# Substitutions in a minibinder against a DUF86 protein

A leucine wedged between two acidic residues marked this binding site: a greasy side chain in charged surroundings. It belonged to a DUF86 domain-containing protein from Phenylobacterium sp., the target of a 78-residue helical minibinder.

Target: MTERDRSLLEDMRAFARDAVEFLGERDAADLLADKRTQYAVIRAVELVGEAASKVSADTRTSAPDLPWREAIGTRNILIHAYHELDLRLVVATVREHLPPLILRLNALLGDEPT

Starting binder: SDSALGDFFAMVVKVFKEAKEKGFDSKEIEKRFDELMENMKKWLSSQGLPEEEEKKEMAELEREGEEAKKELEEALAQ

Here is the predicted structure of the unmutated complex.
Amino acid sequence: MTERDRSLLEDMRAFARDAVEFLGERDAADLLADKRTQYAVIRAVELVGEAASKVSADTRTSAPDLPWREAIGTRNILIHAYHELDLRLVVATVREHLPPLILRLNALLGDEPT
Amino acid sequence: SDSALGDFFAMVVKVFKEAKEKGFDSKEIEKRFDELMENMKKWLSSQGLPEEEEKKEMAELEREGEEAKKELEEALAQ
Repeated sequence: MTERDRSLLEDMRAFARDAVEFLGERDAADLLADKRTQYAVIRAVELVGEAASKVSADTRTSAPDLPWREAIGTRNILIHAYHELDLRLVVATVREHLPPLILRLNALLGDEPT
Repeated sequence: SDSALGDFFAMVVKVFKEAKEKGFDSKEIEKRFDELMENMKKWLSSQGLPEEEEKKEMAELEREGEEAKKELEEALAQ
């Protein structure tokens, strides 16, 4: 694993943790009413997928247990999320996909959670 | 059949089915799905991929999206 790939994996973990923390216990309606939090959560999710897409194929192949498909797929939240339906997709992404991703990144990086 | 795209659409269909069960309007759900597809196509077109690669990725996006839309439409039918 290159130093660049390790840095990207660390970025993925940091952004995923940010998204989870920023969302907290909020639902889609809460995000609709709170644009500062909404934009912060959406941007953090986008950054997870962006970092994942830059990780080399060699690293992705050597870490098949990491949910690359879900991580890269987080980039596909590409619309301005101003409708509650859009924000339901964001909440589902953060709650269903990011915690398992963080757990796998911890194992791959060999670090304690920060 | 890239699994990342398939997994994303599976999540979209699940979320929108749940929204229908919660009383969201079927026409609004379909509109939001169509707008998502258009935004994904625009994003893909903006990546500067080689022509052959873009055609392949666009075909995959359209195939997976149409399958997801059919499943969603069946769930929204009354």

All structures and binding effects here were computed, and none was measured.

At the start, binder V12, V15 and F16 on helix 1 gathered around target L89, while F16, loop residue F24 and helix 2's R32 met that wedged leucine, L85. Each round altered the incumbent, the best design so far. Binder residues named here are numbered 60 or lower, and target residues higher.

## Round 1: K14->R + K22->D

Binder K14 formed a salt bridge with target E96, while K22 had no steady partner. With these substitutions, binding would probably be improved, and the variant became the incumbent. R14 kept the bridge, D22 gained one to target R88, and W43 reached I72. Placing an acid beside R88 plausibly helped, though neither change was tested alone.

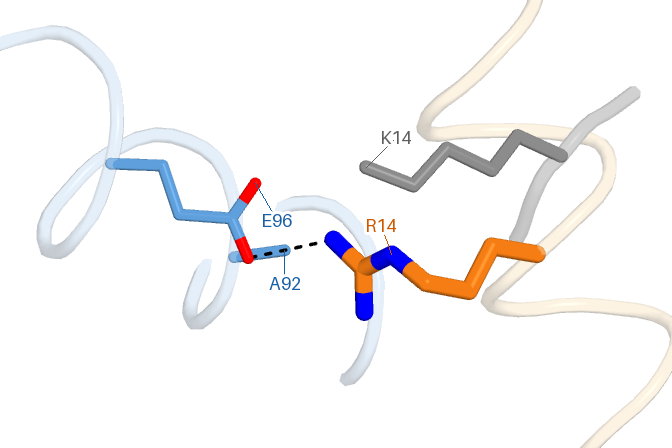
K14->R near target A92 and E96, with the old side chain gray, the new one orange and target residues blue. The close-ups each come from a single predicted structure, whose polar contacts are dashed; the text counts only contacts that most of the models share.

## Round 2: L5->H + I29->F

L5 lacked a steady contact, and I29 rested on target L85. The pair was predicted to be detrimental and was dropped. F29 still met L85, but E28 lost H83 and R32 lost L85, suggesting that the larger ring crowded its neighbors.

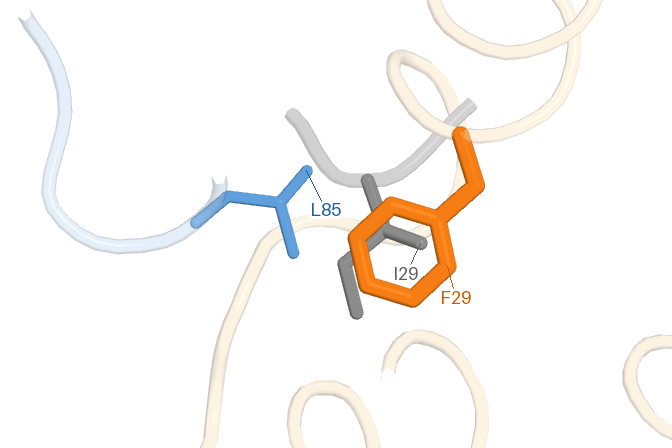
I29->F beside target L85.

## Round 3: A4->N + K42->E

A4 touched target P67, and K42 had no partner. The predicted direction for binding was flat, so the incumbent stayed. N4 added E70, E42 remained unengaged, and M40 lost I77, perhaps an even trade.

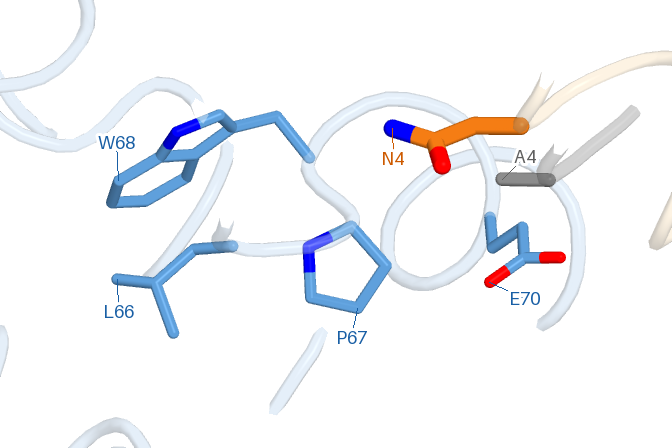
A4->N near target P67 and E70.

## Round 4: V15->W + D22->F

V15 nestled against target R88 and L89, and D22 bridged to R88. Binding would probably be severely compromised, and the pair was rejected. No reliable pose emerged. Tryptophan may have been too large for valine's space, and phenylalanine could not supply the lost charge.

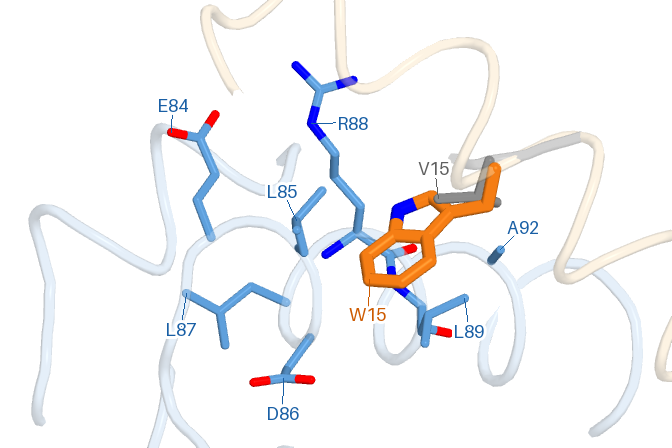
V15->W, laid onto the earlier design's pose, near target R88, L89 and A92.

## Round 5: F8->Y + W43->L

F8 lay against target I77, and W43 spanned R69, I72 and N76. The pair was predicted to be neutral and was not kept. Y8 retained I77, L43 held only N76, and N39 gained a hydrogen bond to H80. Tryptophan's breadth appeared dispensable.

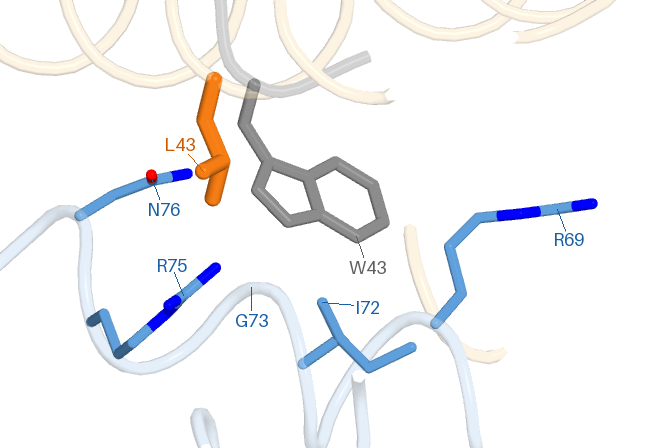
W43->L near target R69, I72 and N76.

## Round 6: A4->W + L36->V

A4 met target P67, while L36 contacted I77 and L89. Predicted binding stayed about level, leaving the incumbent in place. W4 leaned on R69 and E70, and the shorter V36 only grazed its partners. The effects may have been small or offsetting.

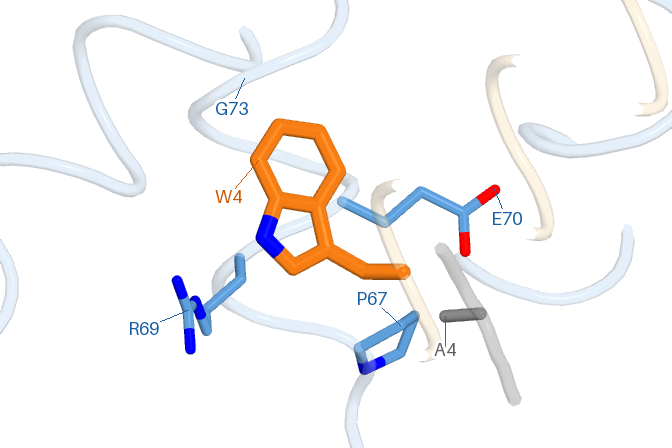
A4->W near target P67, R69 and E70.

## Round 7: L36->V + W43->A

L36 touched target I77 and L89, and W43 covered R69, I72 and N76. With both trimmed, binding would probably be untouched, so the incumbent remained. V36 kept I77 and A43 kept I72. New contacts, including a salt bridge from D2 to R69, may have compensated.

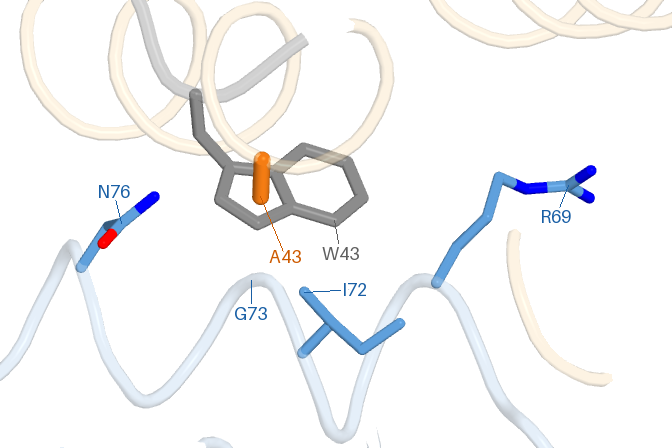
W43->A near target R69, I72 and N76.

## Round 8: R14->W + M40->V

R14 paired with target E96, and M40 touched I77. These substitutions were predicted to harm binding and were discarded. W14 merely brushed A92, and V40 had no steady contact. Losing either the charge pair or the nonpolar packing could explain the decline.

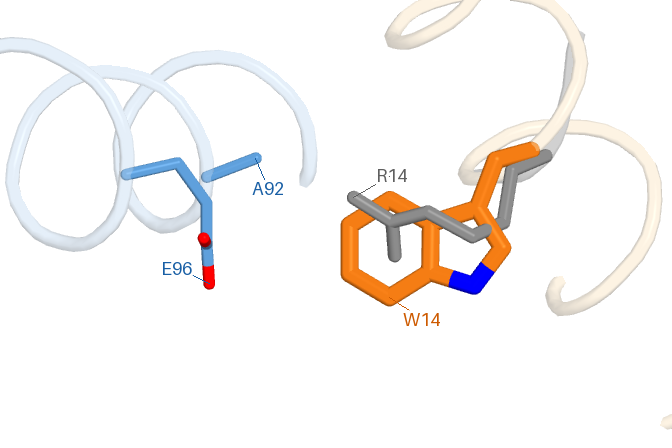
R14->W near target A92 and E96.

## Round 9: F24->K + R32->A

F24 covered target H83, E84 and L85, while R32 lay across L85 and bridged to D86. Predicted binding moved downward, and the incumbent held. K24 formed a salt bridge with E84, but A32 scarcely reached L85. The new bridge apparently could not repay uncovering the leucine and losing D86.

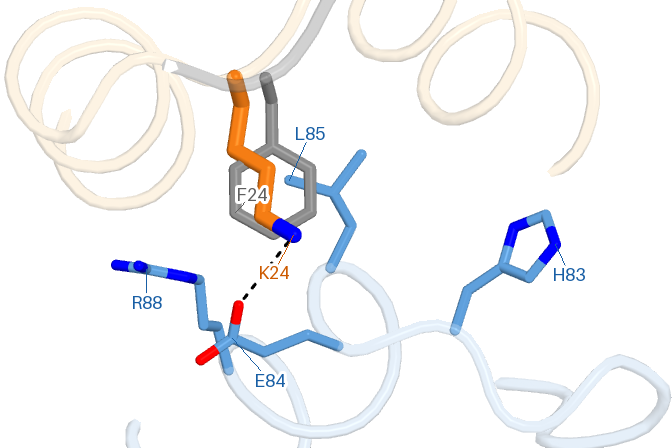
F24->K near target H83, E84 and L85.

## Round 10: V15->L + R32->S

V15 contacted target R88 and L89, and R32 engaged L85 and D86. Binding would probably be compromised, so the pair was dropped. L15 shifted to L89 and A92, S32 lost the salt bridge, and both F24 and I29 left L85. Looser packing around that leucine was a likely cost.

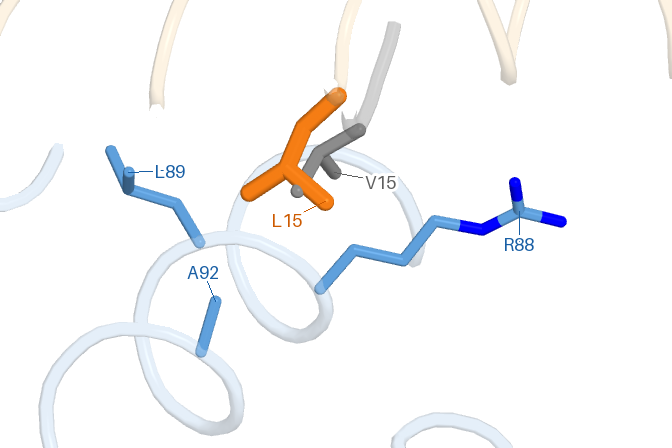
V15->L near target R88, L89 and A92.

## Round 11: F24->W + L36->G

F24 sat on target H83, E84 and L85, and L36 on I77 and L89. The pair was predicted to be detrimental and was set aside. W24 and I29 both lost L85, while G36 made no steady contact. Glycine may also have destabilized helix 2.

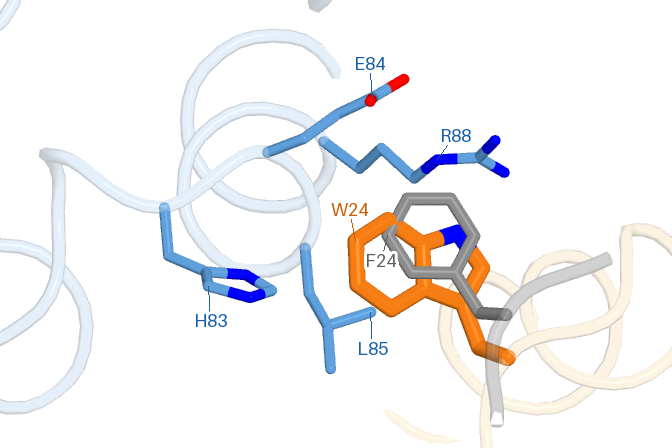
F24->W near target H83, E84 and L85.

## Round 12: D2->N + E57->D

D2 had no steady partner, and E57 on helix 3 bridged to target R69. Predicted binding went neither up nor down, and the incumbent stayed. Both new residues only skimmed R69. Aspartate was probably too short for the bridge, which seemed to matter little.

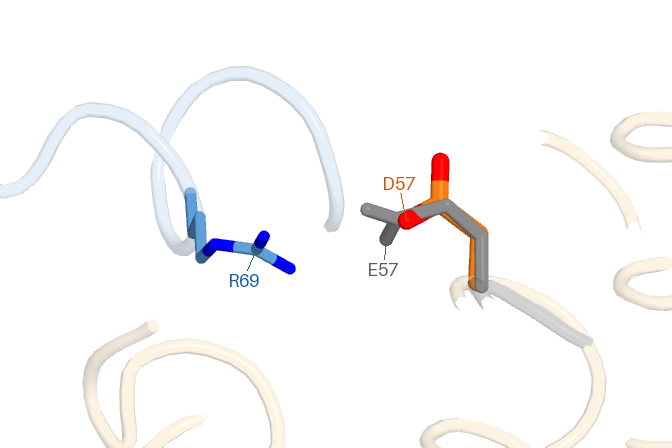
E57->D beside target R69, with the old binder laid onto the new pose.

## Round 13: A19->L + F24->K

A19 grazed target L85 and R88, while F24 covered H83 through L85. Binding would probably be greatly compromised, and the variant was rejected. L19 pressed against L85 and R88, and K24 bridged to E84, but E28 lost its hydrogen bond to H83. Extra bulk at 19 apparently could not replace the ring at 24.

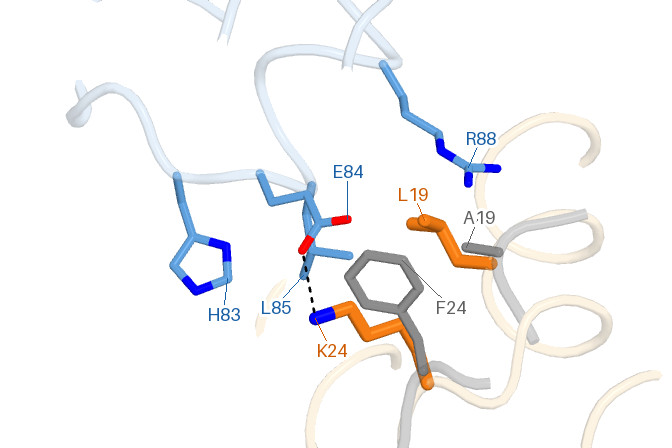
A19->L + F24->K near target H83, E84, L85 and R88.

## Round 14: M11->I + V15->R

M11 touched target A92, and V15 met R88 and L89. The pair was predicted to be highly detrimental and was discarded. The binder could not be placed with confidence. A long, positive side chain beside R88 was a plausible cause, although branching at position 11 could have contributed.

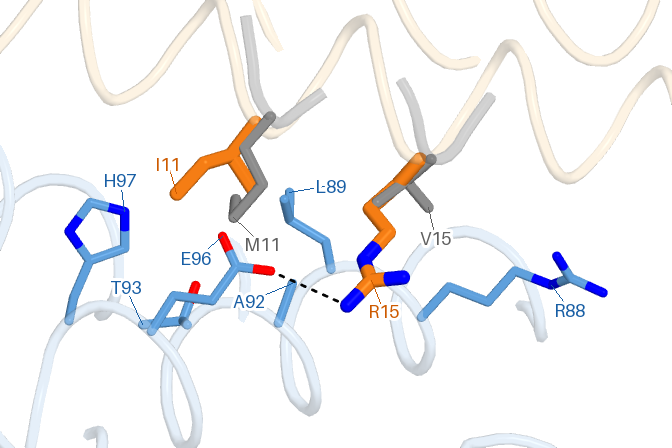
M11->I + V15->R near target R88, L89 and A92.

## Round 15: A4->N + E35->M

A4 rested on target P67, and E35 on helix 2 had no steady contact. Predicted binding moved upward, making this the new incumbent. N4 kept P67, and M35 remained unengaged. Elsewhere, D2 bridged to R69, R32 reached H83, and N39 hydrogen-bonded to the N76 backbone, while M40 left I77. The substituted residues' own contacts did not explain the gain, and A4->N had been part of a neutral pair in round 3.

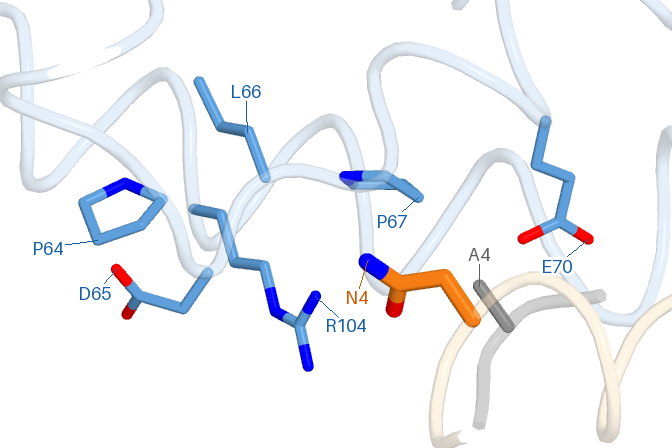
A4->N near target D65, P67 and E70.

## Round 16: N39->L + E57->K

N39 hydrogen-bonded to the backbone of target N76, and E57 paired with R69. Binding would probably be compromised, so the incumbent held. L39 moved to H80, and K57 put a positive charge near R69. Since losing that bridge was tolerated in round 12, repulsion or the missing hydrogen bond seemed the likelier cause.

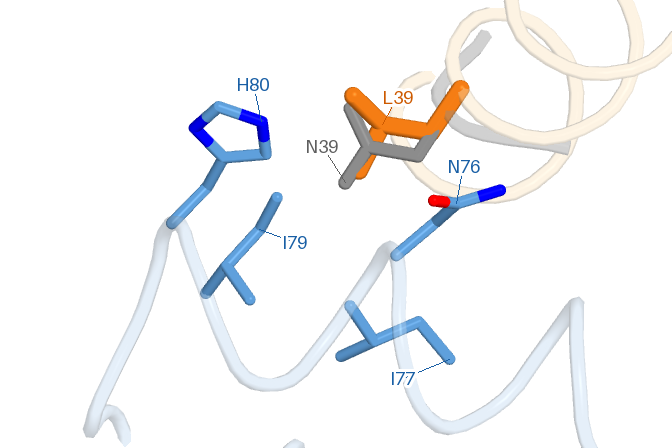
N39->L near target N76 and H80.

## Round 17: K42->E + W43->A

K42 had no partner, while W43 touched target I72 and N76. The pair was predicted to be neutral and was not adopted. E42 stayed free, A43 just brushed N76, and the bonds from D2 to R69 and N39 to N76 disappeared. This flank again looked forgiving.

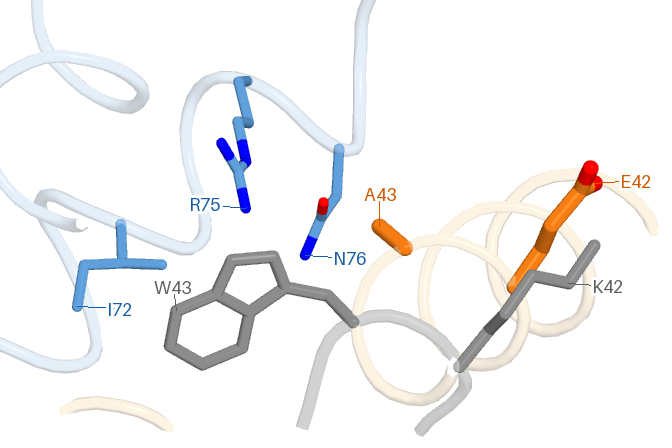
K42->E + W43->A near target I72, R75 and N76.

## Round 18: R14->N + R32->L

R14 bridged to target E96, and R32 bridged to D86 while touching H83 and L85. Predicted binding turned downward, and the pair was dropped. N14 lost contact, L32 met I79, L85 and D86 without a charge pair, and E28 left H83. Nonpolar packing seemingly could not make up for these losses.

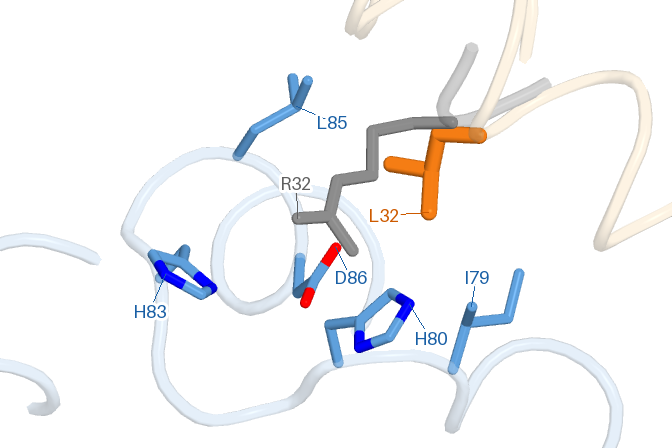
R32->L near target I79, H83, L85 and D86.

## The final design: A4->N + K14->R + K22->D + E35->M

The best design came from round 15 and also carried the substitutions of round 1. It was predicted to bind far better than the start, with a confidently modelled interface.

Final binder: SDSNLGDFFAMVVRVFKEAKEDGFDSKEIEKRFDMLMENMKKWLSSQGLPEEEEKKEMAELEREGEEAKKELEEALAQ

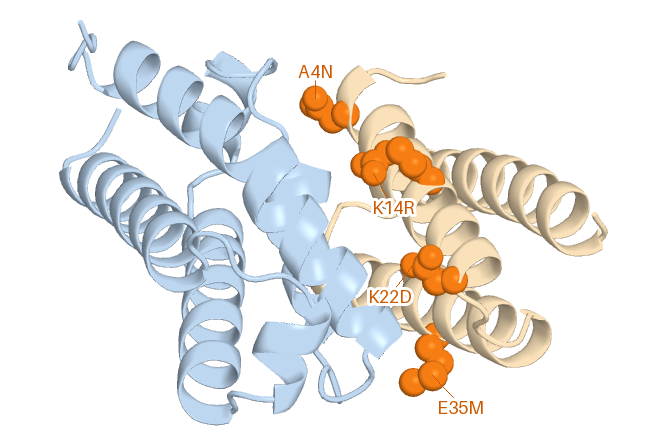
The final complex, with the target pale blue, the binder pale orange and the substituted side chains as orange spheres.

## What this target wants

The predictions favored a nonpolar core over target L85 and L89, built from binder V12, V15, F16, F24 and I29, with M11 on A92 and F8 and L36 on I77. Fit seemed to matter more than bulk: a compact valine at 15, phenylalanine at 24 and isoleucine at 29.

Around that core, they favored complementary polar groups: binder R14 facing target E96, D22 facing R88, R32 facing D86, and E28 hydrogen-bonding to H83. Positions 4 and 43 tolerated both small and large side chains.

The predictions argued against enlarging position 15, uncovering L85, removing either arginine, or placing glycine at 36 or a positive charge opposite R69. Because substitutions came in pairs, these remain inferences, best supported at positions 15, 24 and 32, where every replacement belonged to a variant predicted to bind worse.